The target is a condensation domain-containing protein from Nocardia.

Target sequence: MSSLATDRVDCNSSGLAGHPSARDLSERLVDRLFDLSPAQTALWYAQRIRPDVPLTIAQYVEIRGDLDVGRLLYAVERCGAENQSAYLRVLEVDGTPKQVVDSGRRPGWGRLDLRDQPDPRAAAMRWMSEHAASPIDIENDPLVTNIILRVGDREHFWYARAHHILIDGYAAMTGVARTAEIYT

Starting binder sequence: MKFKFHILPSESLKDPNAVDAAKAWHFGILAEFGEEDGESAEEIKEQVEKSAEEALEKARKELKS

Backbone model:
């Protein structure tokens, strides 16, 4: 289903839009592929066994106040880039799952203004629920998504979803101190 | 600004590392926004952690049913 929110998201070139295929990535980056960890391998197989059940963590923060969305997205992008997990791609090469950091593509960050909807908060909740439940193709879909949904003049939801296979990268990130440096 | 953290149910919530990563991702950025509105980083941390604890409890109960 092409959801209302997906078609209307204002994101960069690598956002919710398509990524290069696994074949394209393996051809460009063959010398930089490396093995999955045992924990990642288990998650790869688990996701493959149940393709319709996303093995992701999805959360959002309600933000009330005067939010500079552009500055927030810049901080989110910089924090993701320094973590490198946002640039991680997982692909199957000759039957074996591999991974690579593709620093040539920026992951998608975006914003969605829902104030034109009859009930903006309900529209945002529906969008987030549908996205969080949507299947994820580890090889071809973005593994990290951050969307700022505007539901009022001074009311936003900051939605994030990440595939569980990236969590070692997330756990290594000390987002509090590093993000604060970038924002200022 | 005021912040309230929410989390959606998923099997990944059984891994405490996944939960910690989700919280850490948001906290750093939110602390700066709250200080601009006169709230301390400690107050922001309390808002996020309290709402995250409530959200996780709700989501985990939903997974068990």
């Amino acid at each position: 289903m092409s959801s209302l929110a997906t078609d209307r998201v204002d994101c960069n070139s690598s956002g919710l839009a398509g990524h290069p295929s696994a074949r394209d990535l393996s051809e460009r980056l063959v010398d930089r592929l490396f093995d999955l960890s045992p924990a990642q391998t288990a998650l790869w197989y688990a996701q493959r066994i149940r393709p319709d059940v996303p093995l992701t963590i999805a959360q959002y923060v309600e933000i009330r106040g005067d939010l500079d969305v552009g500055r927030l997205l810049y901080a989110v992008e910089r924090c993701g880039a320094e973590n490198q997990s946002a640039y991680l791609r997982v692909l199957e090469v000759d039957g074996t799952p591999k991974q690579v950091v593709d620093s040539g593509r920026r992951p998608g960050w975006g914003r969605l203004d829902l104030r034109d909807q009859p009930d903006p908060r309900a529209a945002a909740m529906r969008w987030m629920s549908e996205h969080a439940a949507s299947p994820i193709d580890i090889e071809n879909d973005p593994l990290v998504t951050n969307i700022i949904l505007r539901v009022g003049d001074r009311e936003h939801f900051w939605y994030a979803r990440a595939h569980h296979i990236l969590i070692d990268g997330y756990a290594a990130m000390t987002g509090v101190a590093r993000t604060a440096e970038i924002y200022t | 600004m005021k912040f309230k953290f929410h989390i959606l149910p998923s099997e990944s919530l059984k891994d405490p590392n996944a939960v910690d990563a989700a919280k850490a991702w948001h906290f750093g950025i939110l602390a700066e926004f709250g200080e601009e509105d006169g709230e301390s980083a400690e107050e922001i941390k309390e808002q996020v952690e309290k709402s995250a604890e409530e959200a996780l409890e709700k989501a985990r109960k939903e997974l068990k049913s």

All structures and binding effects described here are computed, not measured.

## Variant 1: L8F, E32L

Binder strand residue L8 pairs its backbone with target A58, while helix residue E32 lies against target A180 and Y183. The prediction for L8F with E32L is enhanced binding, and this becomes the working design.

F8 keeps the pairing and reaches target Y60, M125, M128, S129, A132 and Y159, whereas L32 only grazes target A75. Filling this largely nonpolar pocket is the likelier cause, although neither mutation is tested alone.

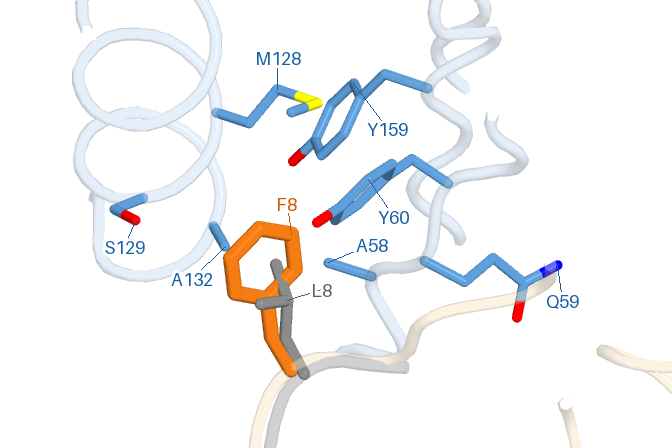
L8F beside target A58, Y60, M128 and Y159, with the old side chain gray, the new one orange and the target blue. Each close-up shows one of several predicted models, with close polar atoms joined by dashes; the discussion ignores those that don't recur across predictions.

## Variant 2: A22I, E35W

In the binder helix, the A22 backbone hydrogen-bonds to target Q59, and E35 has no lasting partner. With A22I and E35W, the predicted grip is looser, so both are dropped.

I22 meets target I57 but loses the hydrogen bond, and W35 finds no steady contact. A β-branched residue may fit poorly at 22, or the unengaged tryptophan may be costly.

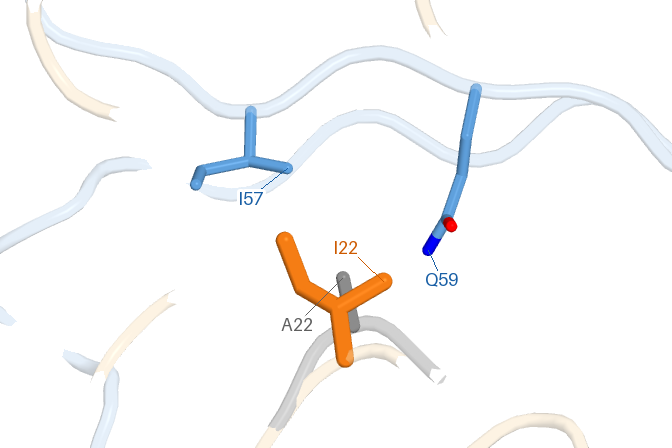
A22I with target I57 and Q59.

## Variant 3: H26M, E35R

Binder H26 sits against target Q59, V61 and W158, hydrogen-bonding to Q59 and the W158 backbone; binder E35 is unengaged. Modelling H26M with E35R gives improved binding, and both join the working design.

M26 touches the same three residues without hydrogen bonds, suggesting that the site prefers a flexible, nonpolar side chain. R35 stays free but could contribute indirectly. Binder E11 also gains a salt bridge to target R50.

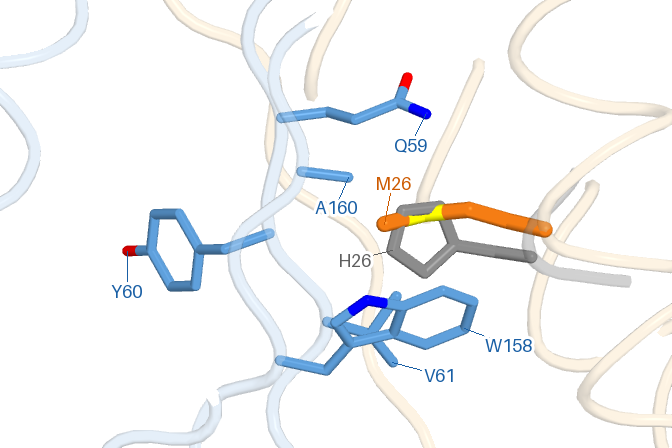
H26M with target Q59, V61 and W158.

## Variant 4: K2N, F33L

Binder K2 pairs with target R64 through the backbone, and binder F33 covers target L67, R71 and L72. The computed verdict on K2N with F33L is inconsequential, and neither is kept.

N2 preserves the pairing. L33 reaches only target L72, and binder D37 loses its salt bridge to target R71, so these contacts appear partly dispensable.

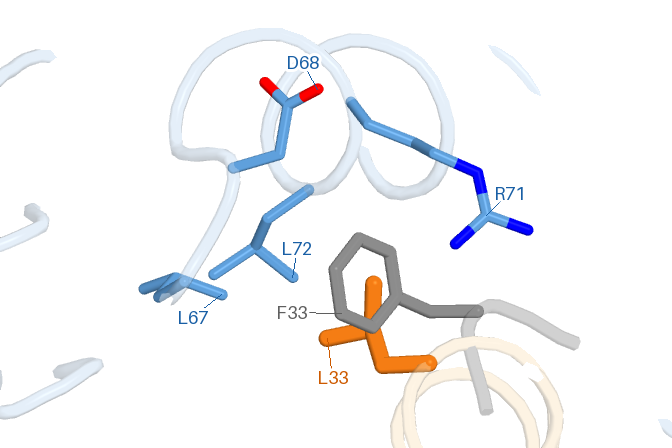
F33L with target L67, R71 and L72.

## Variant 5: A18M, W25L

Binder A18 touches target I57, H164 and I167; binder W25 rests on target C79 and G80. A18M with W25L is predicted to reduce binding and is discarded.

M18 gains no partners, while L25 trades the tryptophan's contacts for target V176. Losing the broad indole surface may explain the result, though crowding at 18 is also possible.

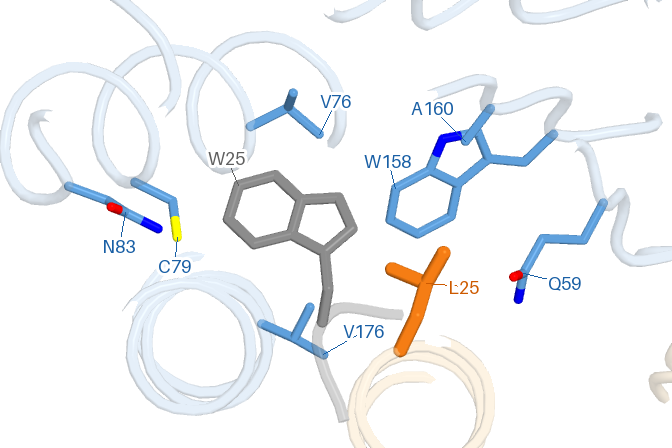
W25L with target V76, C79, W158 and V176.

## Variant 6: A22Y, L32Y

Binder A22 bonds through its backbone to target Q59, and binder L32 skims target A75, R78 and C79. The modelled grip with A22Y and L32Y is no tighter or looser, and the working design stands.

The binder shifts, placing Y22 against target Q59 and Y32 against target A177 and A180. New packing may offset losses elsewhere, such as binder A18 leaving target H164.

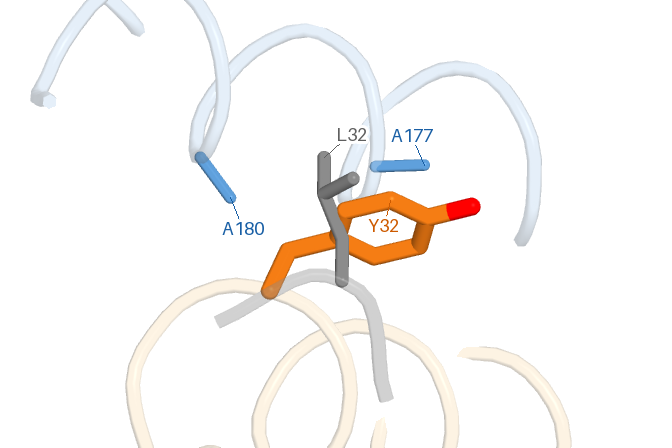
L32Y with target A177 and A180, the old binder overlaid on the new pose.

## Variant 7: F3I, E36D

Binder F3 spans target V61 and I63, and binder E36 forms a salt bridge with target R71. For F3I with E36D, the model returns impaired binding, and neither is adopted.

I3 retains only target V61, D36 loses its partner, and the bridge from binder E11 to target R50 disappears. Reduced packing at 3 is a plausible cause, though it is not isolated.

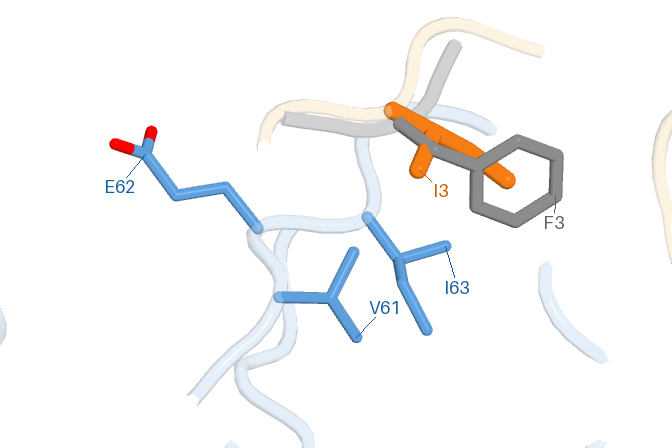
F3I with target V61, E62 and I63.

## Variant 8: F5Y, S10N

Binder F5 leans on target Q59, and S10, in the binder loop, hydrogen-bonds to the backbone of target T56. F5Y with S10N is computed to be beneficial, and both enter the working design.

Y5 keeps its packing and adds a hydrogen bond to target Q59. N10 bonds to the backbones of target T56 and A132 and to the T56 side chain. Either mutation may help by satisfying more of the target's polar groups.

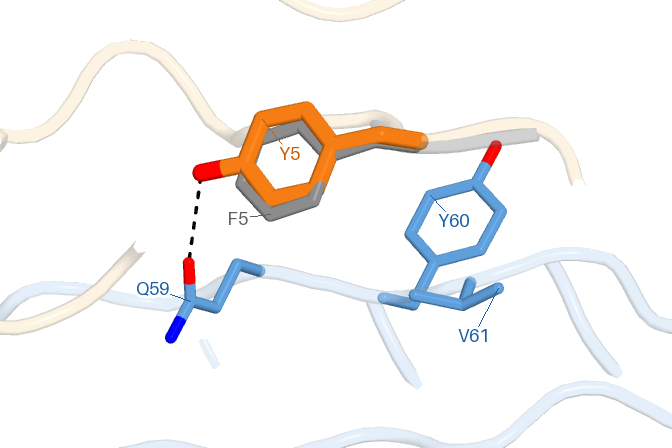
F5Y with target Q59, Y60 and V61.

## Variant 9: K2N, G28S

Binder K2 pairs with the backbone of target R64, while G28 in the binder helix has no stable contact. K2N with G28S has no predicted effect and is set aside.

N2 maintains the pairing and S28 remains unengaged, so probably neither side chain matters much to the interface.

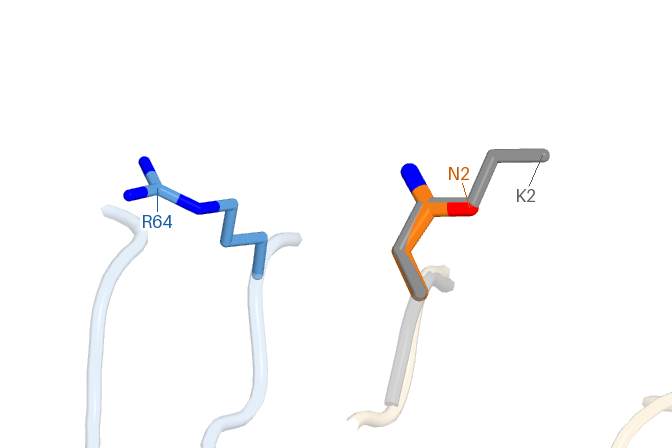
K2N with target R64.

## Variant 10: G28S, E36K

Binder G28 lacks a partner, and binder E36 pairs its charge with target R71. With G28S and E36K, the expected grip is about the same, and the working design is unchanged.

Neither new residue makes a lasting contact. Tolerance of a charge reversal suggests that this salt bridge adds little, which points toward F3I as the liability in variant 7.

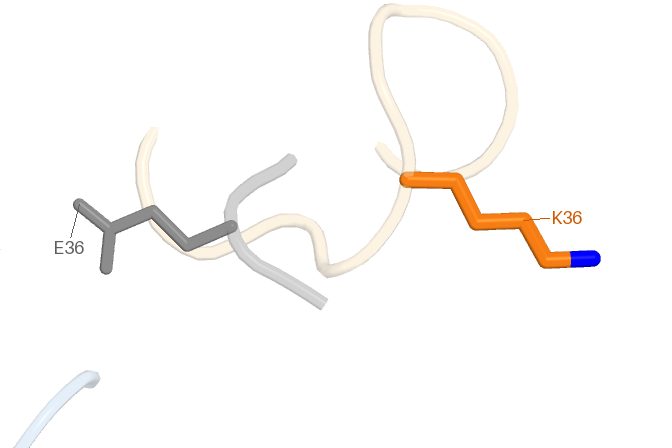
E36K, the old binder overlaid on the new pose, with no target residue near enough to draw.

## Variant 11: K2H, I7V

Along the binder strand, K2 pairs with target R64 and I7 touches target Q59. Modelled binding is unaltered by K2H with I7V, and neither is retained.

Both contacts survive. Valine, like isoleucine, is β-branched and favors strands, which probably makes it an adequate substitute.

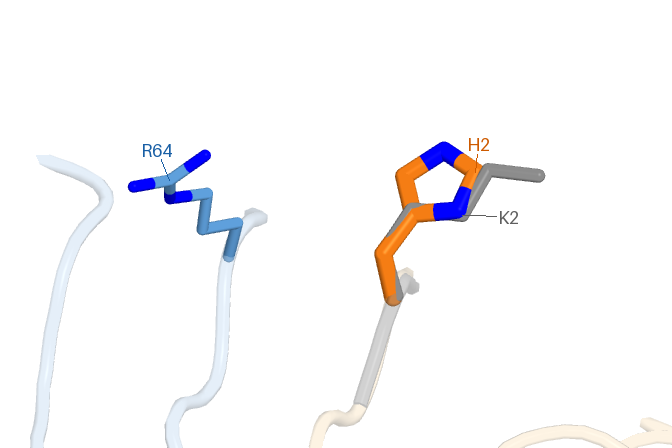
K2H with target R64.

## Variant 12: F3Y, M26H

Binder F3 lies on target V61 and I63, and binder M26 on target Q59, V61 and W158. The computed verdict on F3Y with M26H is detrimental, so both are dropped.

Y3 keeps its neighbors and H26 recovers its hydrogen bonds, but binder W25 loses target W158 and A160. Together with variant 3, this suggests a preference for methionine at 26, although burying the Y3 hydroxyl could also be costly.

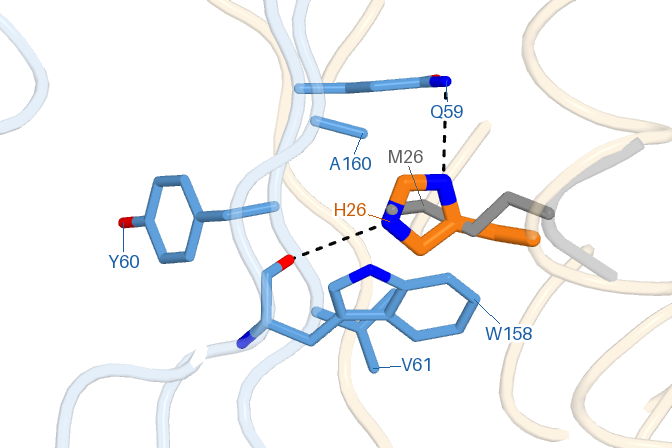
M26H with target Q59, V61 and W158.

## Variant 13: I7G, V19M

Binder I7 rests against target Q59, and V19 in the binder helix just brushes target I57. I7G with V19M is predicted to reduce binding greatly, and is rejected.

G7 scarcely reaches target A58 and Q59, and M19 has no steady partner. Glycine removes packing and frees the backbone, so it probably destabilizes the paired strand, though V19M may share responsibility.

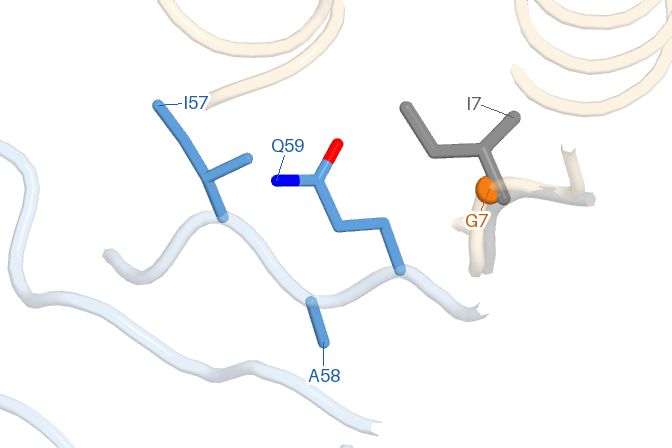
I7G with target I57, A58 and Q59.

## Variant 14: Y5N, F33Y

Binder Y5 touches and hydrogen-bonds to target Q59; binder F33 contacts target L67, R71 and L72. The predicted grip loosens with Y5N and F33Y, and the working design stands.

Y33 keeps its contacts and adds hydrogen bonds to target D68 and R71, but binder N5 and I7 both lose target Q59. The strand's losses may outweigh the helix's extra bonds.

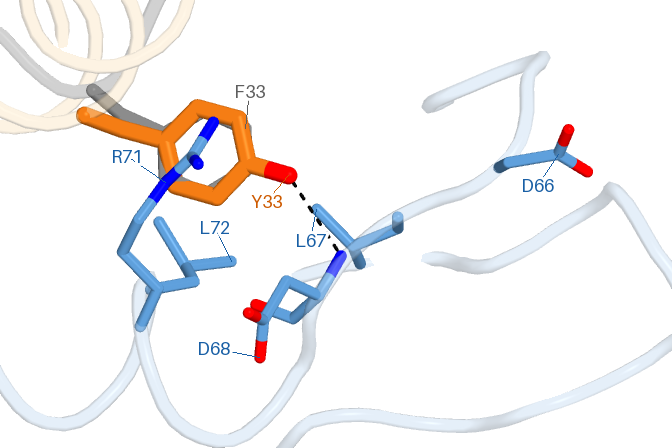
F33Y with target L67, D68, R71 and L72.

## Variant 15: K2R, E36Y

Binder K2 pairs with target R64, and binder E36 makes its salt bridge to target R71. The model finds binding unaltered by K2R with E36Y, and neither is carried forward.

R2 preserves the backbone pairing. Y36 lies against target Y74 and hydrogen-bonds to target R71 and R78, apparently an even exchange for the salt bridge.

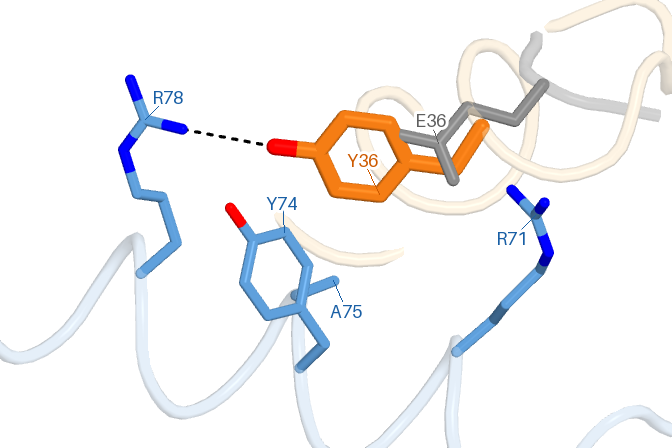
E36Y with target R71, Y74 and R78.

## Variant 16: I7Y, S12E

Binder I7 touches target Q59, while loop residue S12 contacts target I57 and hydrogen-bonds to target H164. I7Y with S12E is computed to be detrimental and is not kept.

Y7 adds target I57, and E12 keeps the hydrogen bond while reaching target L55 and T56. However, binder E11 loses its bridge to target R50, and binder D15 its hydrogen bond to target H164. Added bulk or another negative charge may disturb this acidic loop.

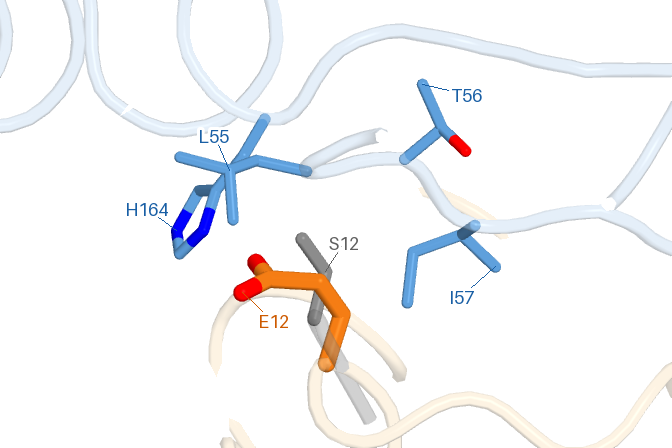
S12E with target L55, T56, I57 and H164.

## What the target favors

The best design is variant 8, carrying F5Y, L8F, S10N, H26M, E32L and E35R. It is predicted to bind far better than the starting binder, with a confidently modelled interface.

Final sequence: MKFKYHIFPNESLKDPNAVDAAKAWMFGILALFGREDGESAEEIKEQVEKSAEEALEKARKELKS

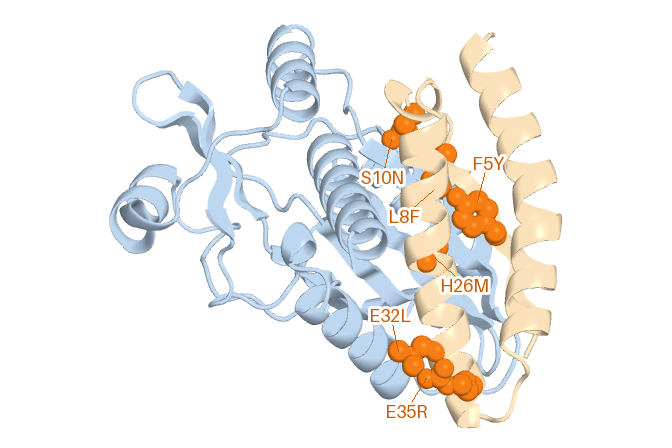
The final complex, with the target pale blue, the binder pale orange and the mutated side chains as orange spheres.

The predictions favor a binder strand whose positions 2, 4, 6 and 8 pair with the backbone of target R64, E62, Y60 and A58. Its preferred side chains are phenylalanine at 3, tyrosine at 5 to engage target Q59, a β-branched residue at 7, and an aromatic ring at 8 for the pocket around target M128 and Y159.

In the binder loop, they favor polar residues: asparagine at 10 for target T56, glutamate at 11 for target R50, and hydrogen-bonding groups at 12 and 15 for target H164. In the helix, they favor a nonpolar face, with W25, M26, I29 and L30 around target W158. Binder positions 2, 28 and 36 appear tolerant, and 33 accepts leucine.

Because mutations come in pairs, individual preferences remain inferences. The predictions argue most strongly against glycine at 7, and also against smaller side chains at 3, 5 or 25, histidine at 26, and extra hydrogen bonds gained at the expense of packing.